Engineer: The target is a toxin from Bacteria candidate phyla, possibly just one domain of it.

Target sequence: MAFSIKFNEEKNQLLKATRRVSFEDVLEALKKKNLLADIAHPSQKHPRQQLYVVRIKDYAYAVPYITDTKKQEIFLKTIYPSRILTKIYLKGGNNEKNK

Starting minibinder: MEKFSKDEIIEEIALAIEAIKEEEFPDEEDLEDFAFIIIFLIKQMPKSQVLEAVKKLSKIVDSIDDPELAKFFKEVLKEVLEDLEEQ

Folding the sequences together gives this model.
Amino acid sequence: MAFSIKFNEEKNQLLKATRRVSFEDVLEALKKKNLLADIAHPSQKHPRQQLYVVRIKDYAYAVPYITDTKKQEIFLKTIYPSRILTKIYLKGGNNEKNK
Amino acid sequence: MEKFSKDEIIEEIALAIEAIKEEEFPDEEDLEDFAFIIIFLIKQMPKSQVLEAVKKLSKIVDSIDDPELAKFFKEVLKEVLEDLEEQ
């Protein structure tokens, strides 16, 4: 793993308690190729801000993160469950595969 | 291919704003992270619908009693319009 992934454990506990999701779930999604998108912030005003979209238990989550390329560290900020992103990335408008 | 009603995106953002008013995102870093999420969600709708979505969201933001929070979200919506111009 070229980059080490870090996060705030107090925030992680809050996410577990309030959203039933954790940064460990995000790490597992990244390992299992459940990364659906990796988006740079569209504004030049926020040059270090990026966003993962990940699949966890058939739902899509937006995960804002920042990257420190000198330390080769990624810091995960939060995990946001999104109905819209689930529709975009997991339940798109084309025909569902039968199998 | 994928078609999204601006009303569905506006609804999700409005619910998330209400959660922040109840301190679902308790600090300034959480607000900045949420701003990124709002901007990303808005960009999932067709460009032609963004201005009307911003107008509807601005009305929701105008109803926020906390003037600093209202200012924060107004700046987010301004950034959305600036990013739209950047394309």

Analyst: The structures are computed rather than measured, so every effect on binding is a prediction.

Engineer: The first design changes the binder's F to T at position 25 and F to L at position 36. F25 grazes the target's R19, while F36 lies against its H41, P42, Q49, Q50 and L51. What happens?

Analyst: The pair is predicted to be tolerated, with no gain, so the starting design stays. T25 makes no lasting contact, and L36 meets the target's H41, L51 and P64. A smaller hydrophobic side chain apparently serves here.

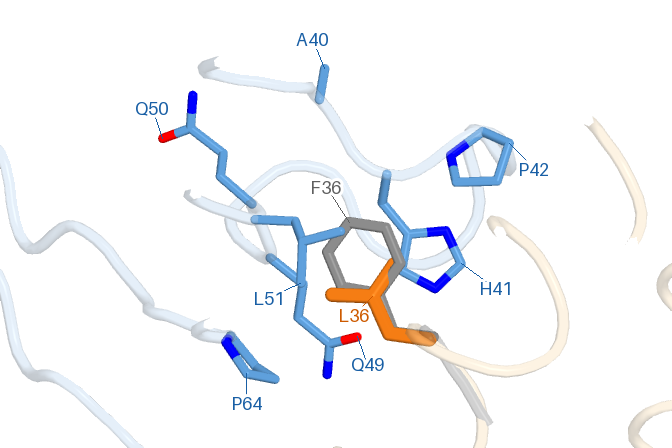
F to L at position 36 near the target's H41, L51 and P64, with the old side chain gray, the new one orange and target residues blue. Each close-up shows one of several predicted models, with close polar atoms joined by dashes; only those that persist from model to model count as bonds in the text.

Engineer: Next come F to Y at position 36, F to D at position 40 and E to K at position 79. Besides F36's contacts, F40 touches the target's I39, L51, V53 and L85, and E79 hydrogen-bonds to its S43 and H46.

Analyst: This is predicted to be severely damaging. No reliable bound arrangement emerges, so there are no new contacts to interpret. Burying aspartate's charge among hydrophobic residues is a plausible cause, but the mutations cannot be separated.

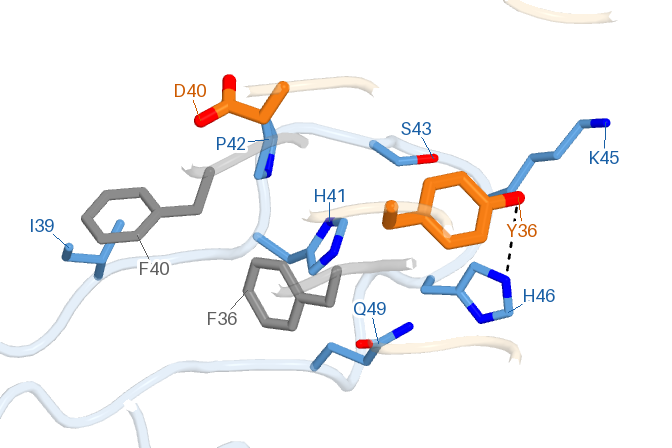
F to Y at position 36 and F to D at position 40, with the target's I39, H41 and P42.

Engineer: What about L to N at position 15 and D to A at position 33? L15 has no steady partner, and D33 rests against the target's P64 and K77.

Analyst: The modelled interaction gets stronger, making this the best design so far. A33 keeps both neighbors, N15 brushes the target's Y80, and the binder shifts. A small, uncharged side chain may sit more comfortably beside the proline, though either mutation could be responsible.

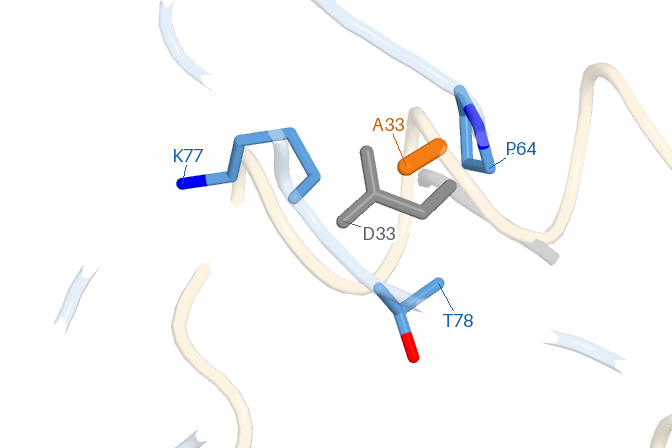
D to A at position 33, with the target's P64, K77 and T78.

Engineer: On that design, take E to L at position 32 and A to N at position 33. E32 only skims the target's Q49, and A33 touches its P64 and K77.

Analyst: The result is a poorer predicted binder. Both positions keep their partners, while the binder's I37 loses the target's A62. Asparagine, like the original aspartate, may be too large or polar here, but the contacts don't settle it.

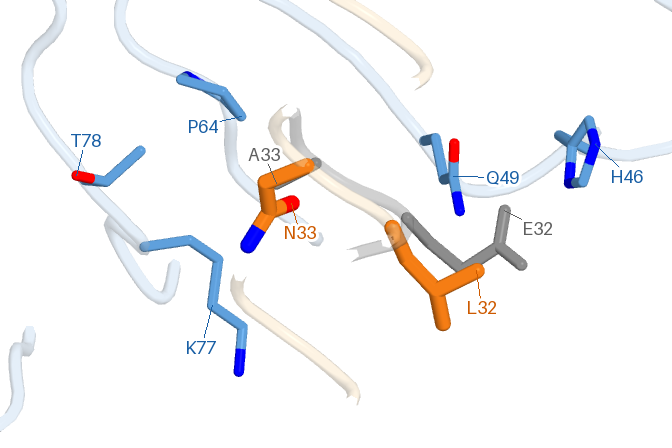
E to L at position 32 and A to N at position 33, with the target's Q49, P64 and K77.

Engineer: And E to N at position 2 with I to W at position 37? E2 has no stable contact, while I37 nestles against the target's A62, P64 and Y80.

Analyst: The modelled interaction weakens. N2 remains unengaged. W37 keeps A62 and Y80 and reaches the target's L51, S82 and L85, but leaves P64. Its bulky ring probably fits less well despite touching more of the surface.

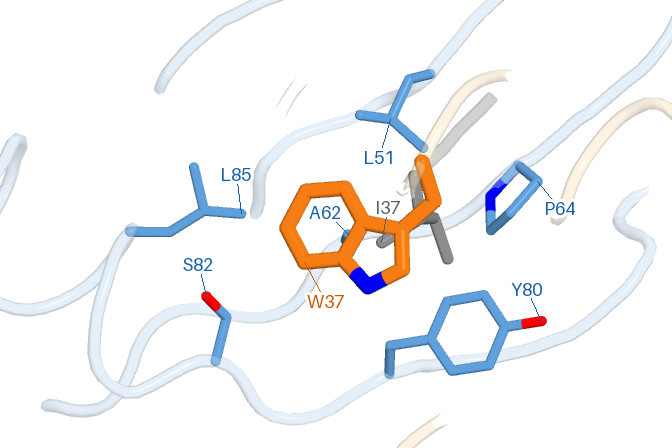
I to W at position 37, with the target's L51, A62, P64, Y80 and L85.

Engineer: Now M to L at position 1 and K to R at position 43. M1 has no regular partner, and K43 leans on the target's P42.

Analyst: Predicted binding is essentially unchanged, and neither is kept. L1 stays free and R43 still leans on P42, as might be expected from another long, positive side chain.

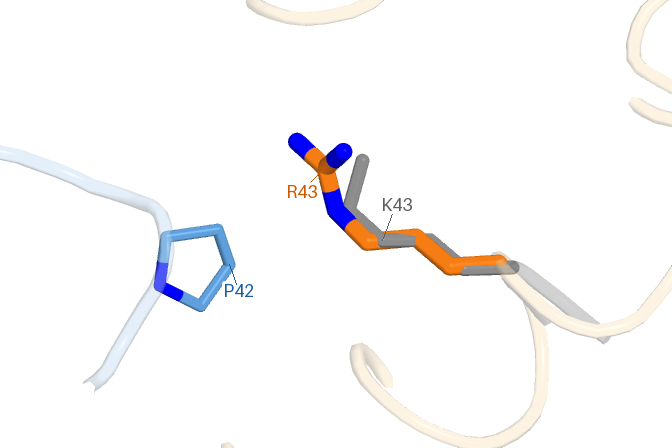
K to R at position 43, beside the target's P42.

Engineer: Consider E to V at position 12 and F to G at position 36. E12 hydrogen-bonds to the target's Y80, S82 and R83 backbone, and touches its I84. F36 now covers the target's I39 through P42 and Q49 through L51.

Analyst: Together they are predicted to be damaging. The binder shifts, V12 retains only I84, and G36 scarcely reaches L51. Valine's side chain cannot hydrogen-bond, and glycine tends to destabilize helices, so both may contribute.

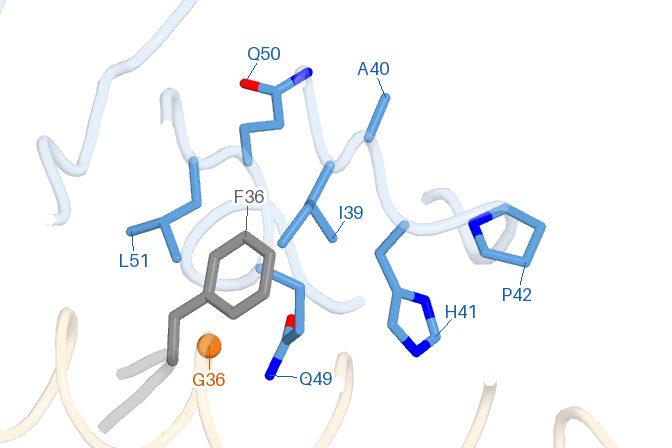
F to G at position 36, with the target's H41, P42, Q49 and L51.

Engineer: How about E to D at position 2 and E to S at position 8? E2 is unengaged, while E8 forms a salt bridge with the target's K87.

Analyst: The modelled interaction holds about level, so the best design so far stands. Neither new residue has a steady partner. The lost bridge seems dispensable, perhaps because water competes for those charges.

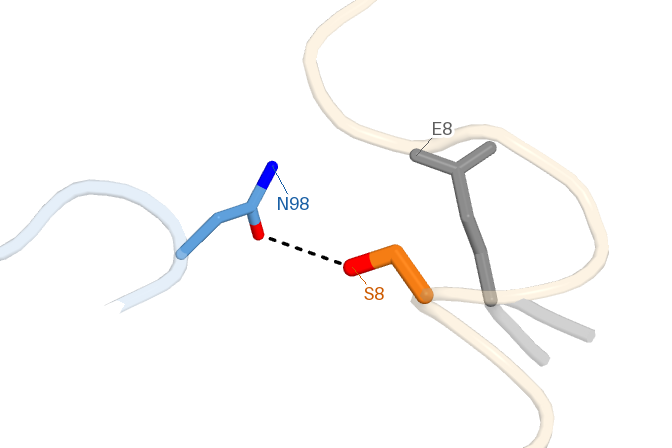
E to S at position 8, with the old binder overlaid on the new pose and the target's N98 drawn.

Engineer: Next are I to V at position 9 and E to D at position 12, both in the first helix. I9 packs against the target's I84, and E12 bonds to its Y80, S82 and R83.

Analyst: This is predicted to be advantageous, and it becomes the best design so far. V9 barely reaches I84. D12 keeps those hydrogen bonds and adds one to the I84 backbone, while the binder's A16 gains a backbone hydrogen bond with Y80. The shorter side chains may let the helix settle closer, though neither is tested alone.

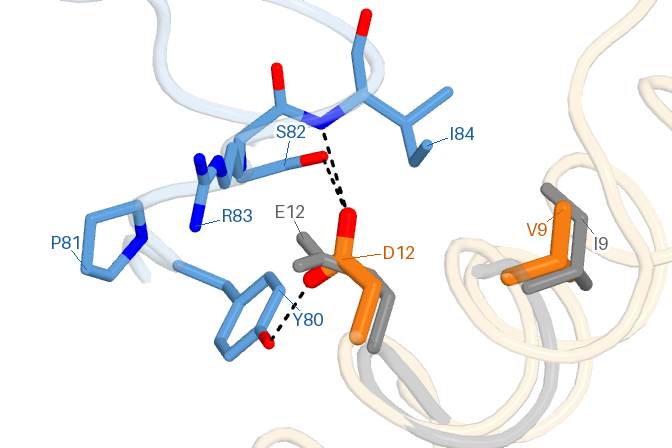
I to V at position 9 and E to D at position 12, with the target's Y80, S82, R83 and I84.

Engineer: From there, what do F to P at position 36 and E to Q at position 79 do? F36 has its broad patch around the target's H41 and L51, and E79 now just grazes the target's K45.

Analyst: They give a poorer predicted binder. P36 touches only H41 and Q49, and Q79 has no steady contact. The binder's A33 also loses the target's P64, and D12 loses a hydrogen bond to Y80. Proline probably distorts the second helix.

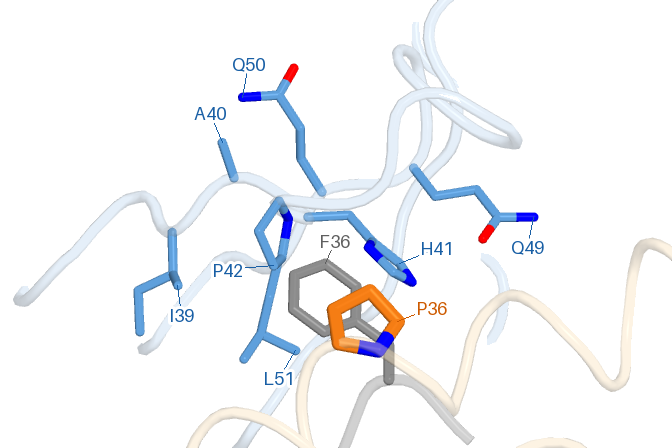
F to P at position 36, with the target's H41, P42, Q49 and L51.

Engineer: Take E to H at position 32 and F to L at position 34. E32 hydrogen-bonds to the target's H46, and F34 rests on its T78.

Analyst: The modelled interaction gets weaker. H32 keeps the H46 bond and adds one to the target's K45 backbone, while L34 touches Y80 instead of T78. The binder's D12 and A16 lose their hydrogen bonds to Y80, which may outweigh the additions.

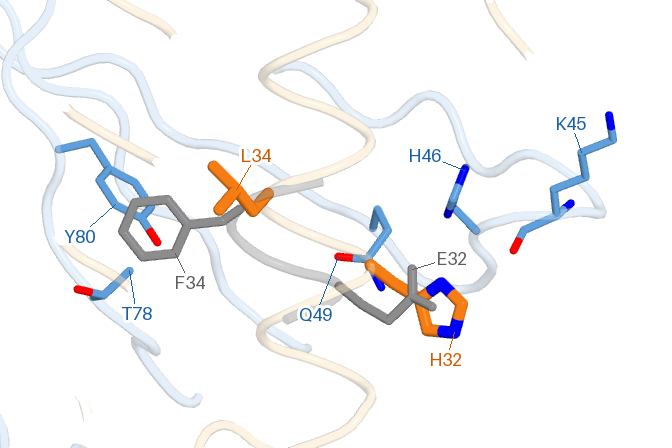
E to H at position 32 and F to L at position 34, with the target's K45, H46, T78 and Y80.

Engineer: What about E to Q at position 29 and F to T at position 36? E29 touches the target's I66 and pairs with its K77, and F36 spans the patch around H41.

Analyst: Both together are predicted to be tolerated, but aren't carried forward. Q29 keeps I66, hydrogen-bonds to K77 and gains a backbone hydrogen bond with the target's Q49. T36 touches only P42, suggesting that the ring's broad coverage is not essential.

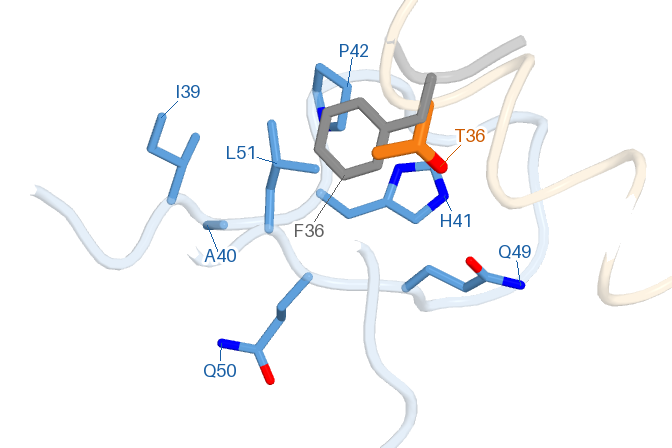
F to T at position 36, with the target's H41, P42, Q49 and L51.

Engineer: Now D to Y at position 12 and E to V at position 22. D12 bonds to the target's Y80, S82, R83 and I84, while E22 brushes its L14.

Analyst: This is a much poorer predicted binder. The pose moves, Y12 lies against the target's I84 and K87 without those hydrogen bonds, and V22 has no lasting partner. As with valine at position 12, losing the acid's polar network is the likeliest explanation.

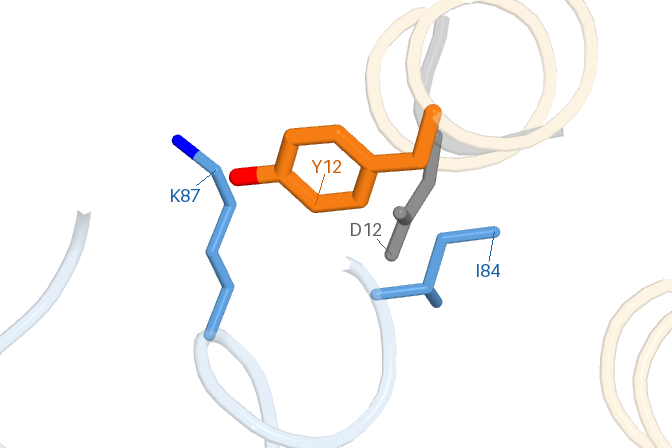
D to Y at position 12, with the old binder overlaid on the new pose, near the target's I84 and K87.

Engineer: Another design has A to Y at position 19, E to A at position 22 and L to V at position 41. A19 touches the target's Y80 and has a backbone hydrogen bond with its R19. E22 grazes the target's L14, and L41 sits against its I84.

Analyst: The combination is predicted to be damaging. The binder moves, Y19 and A22 make no steady contacts, and V41 only skims the target's I84 and I88. Tyrosine may not fit where alanine did, and valine may be too short.

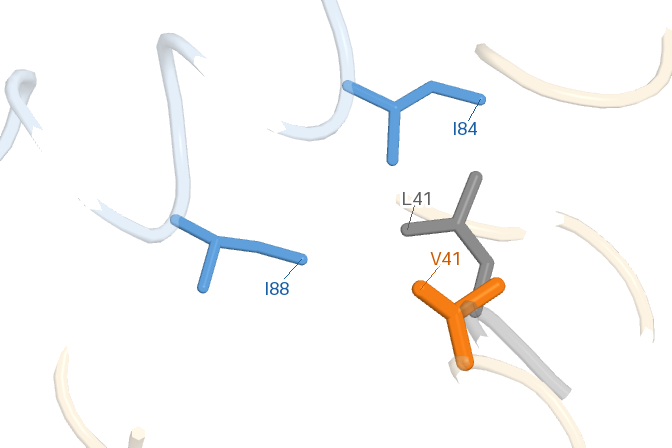
L to V at position 41, with the old binder overlaid on the new pose, near the target's I84 and I88.

Engineer: And D to W at position 30 with F to S at position 36? D30 forms salt bridges with the target's K11 and K77, and F36 covers its usual patch.

Analyst: The modelled interaction becomes far weaker. W30 barely meets the target's T78, S36 hydrogen-bonds to its Q49, and the binder's D12 loses its bonds to Y80. Since threonine is tolerated at position 36, removing the acid between the lysines looks the likelier cause.

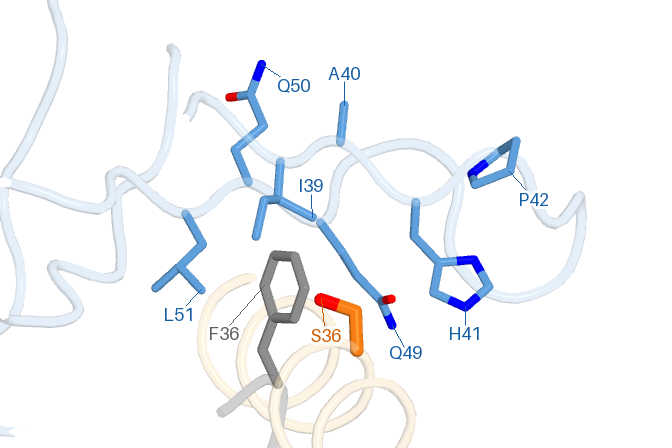
F to S at position 36, with the target's H41, P42, Q49 and L51.

Engineer: Next, E to A at position 8 and F to A at position 36. These residues currently engage the target's K87 and the patch around its H41, respectively.

Analyst: Predicted binding stays about the same, and the best design so far remains. A8 grazes the target's I84, and A36 touches only P42. Again, neither the salt bridge nor the ring seems necessary, and alanine suits a helix.

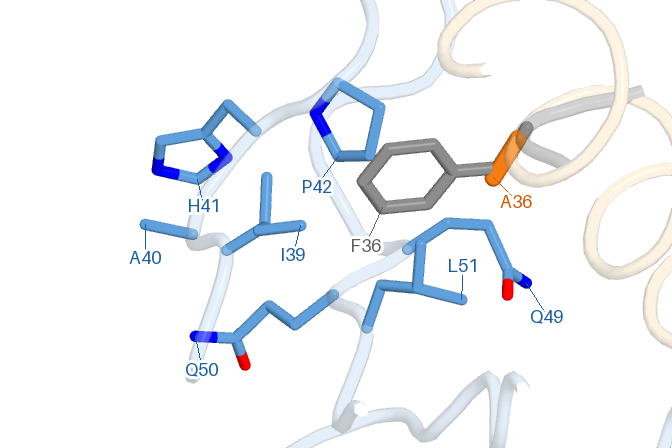
F to A at position 36, with the target's H41, P42, Q49 and L51.

Engineer: Consider E to W at position 29, E to T at position 32 and F to S at position 34. E29 meets the target's I66 and K77, E32 its H46, and F34 its T78.

Analyst: These are predicted to be highly damaging. W29 keeps its neighbors without the salt bridge, T32 bonds to the target's Q49, and S34 barely reaches Y80. The binder's D12 and A16 lose their Y80 hydrogen bonds, as in the design with leucine at position 34. F34 may therefore support that arrangement, although position 32 changes in both designs.

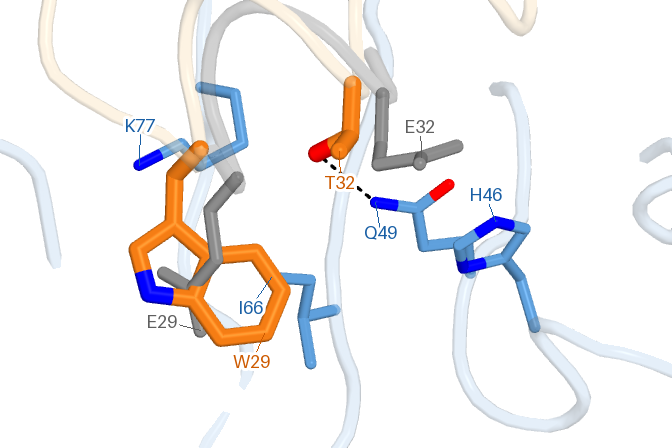
E to W at position 29 and E to T at position 32, with the target's H46, Q49, I66 and K77.

Engineer: What about F to H at position 40, Q to F at position 44 and E to Q at position 79? F40 touches the target's I39 and L85, Q44 its I84 and I88, and E79 grazes its K45.

Analyst: This is a better predicted binder, and all three are kept. H40 meets the target's I39 and L51, while Q79 has no steady partner. F44 packs against I84, L85 and I88, and the binder's L41 regains L85. Putting an aromatic ring on this hydrophobic helix face plausibly helps, though its share isn't isolated.

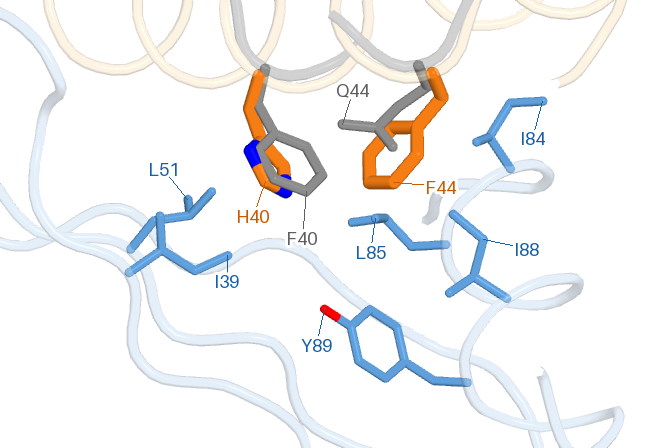
F to H at position 40 and Q to F at position 44, with the target's I39, L51, I84, L85 and I88.

Engineer: Which design is best overall?

Analyst: That last one, a far better predicted binder than the start. It carries the mutations to V9, D12, N15, A33, H40, F44 and Q79.

Final sequence: MEKFSKDEVIEDIANAIEAIKEEEFPDEEDLEAFAFIIIHLIKFMPKSQVLEAVKKLSKIVDSIDDPELAKFFKEVLKQVLEDLEEQ

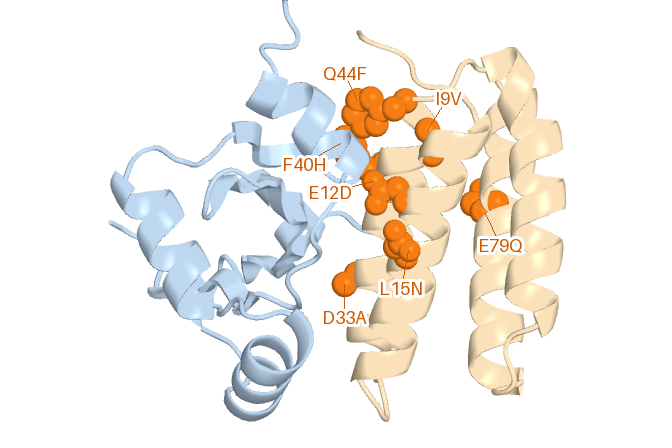
The final complex, with the target pale blue, the binder pale orange and side chains that differ from the start as orange spheres.

Engineer: So what does this target want from a binder?

Analyst: The predictions favor a short acid at binder position 12, bonding to the target's Y80 through I84, and an acid at 30, facing its K11 and K77. They favor small residues at binder positions 19 and 33, phenylalanine at 34, isoleucine at 37 and an uncharged ring at 40. Hydrophobic side chains at 41 and 44 suit the target's I84, L85 and I88. Because the mutations come in groups, these individual preferences are inferences.

Binder position 8 is forgiving, and 36 accepts leucine, threonine or alanine. The predictions argue against glycine or proline at 36, a charge at 40, bulky rings at 12, 19, 30 or 37, and changes that break the hydrogen bonds to the target's Y80.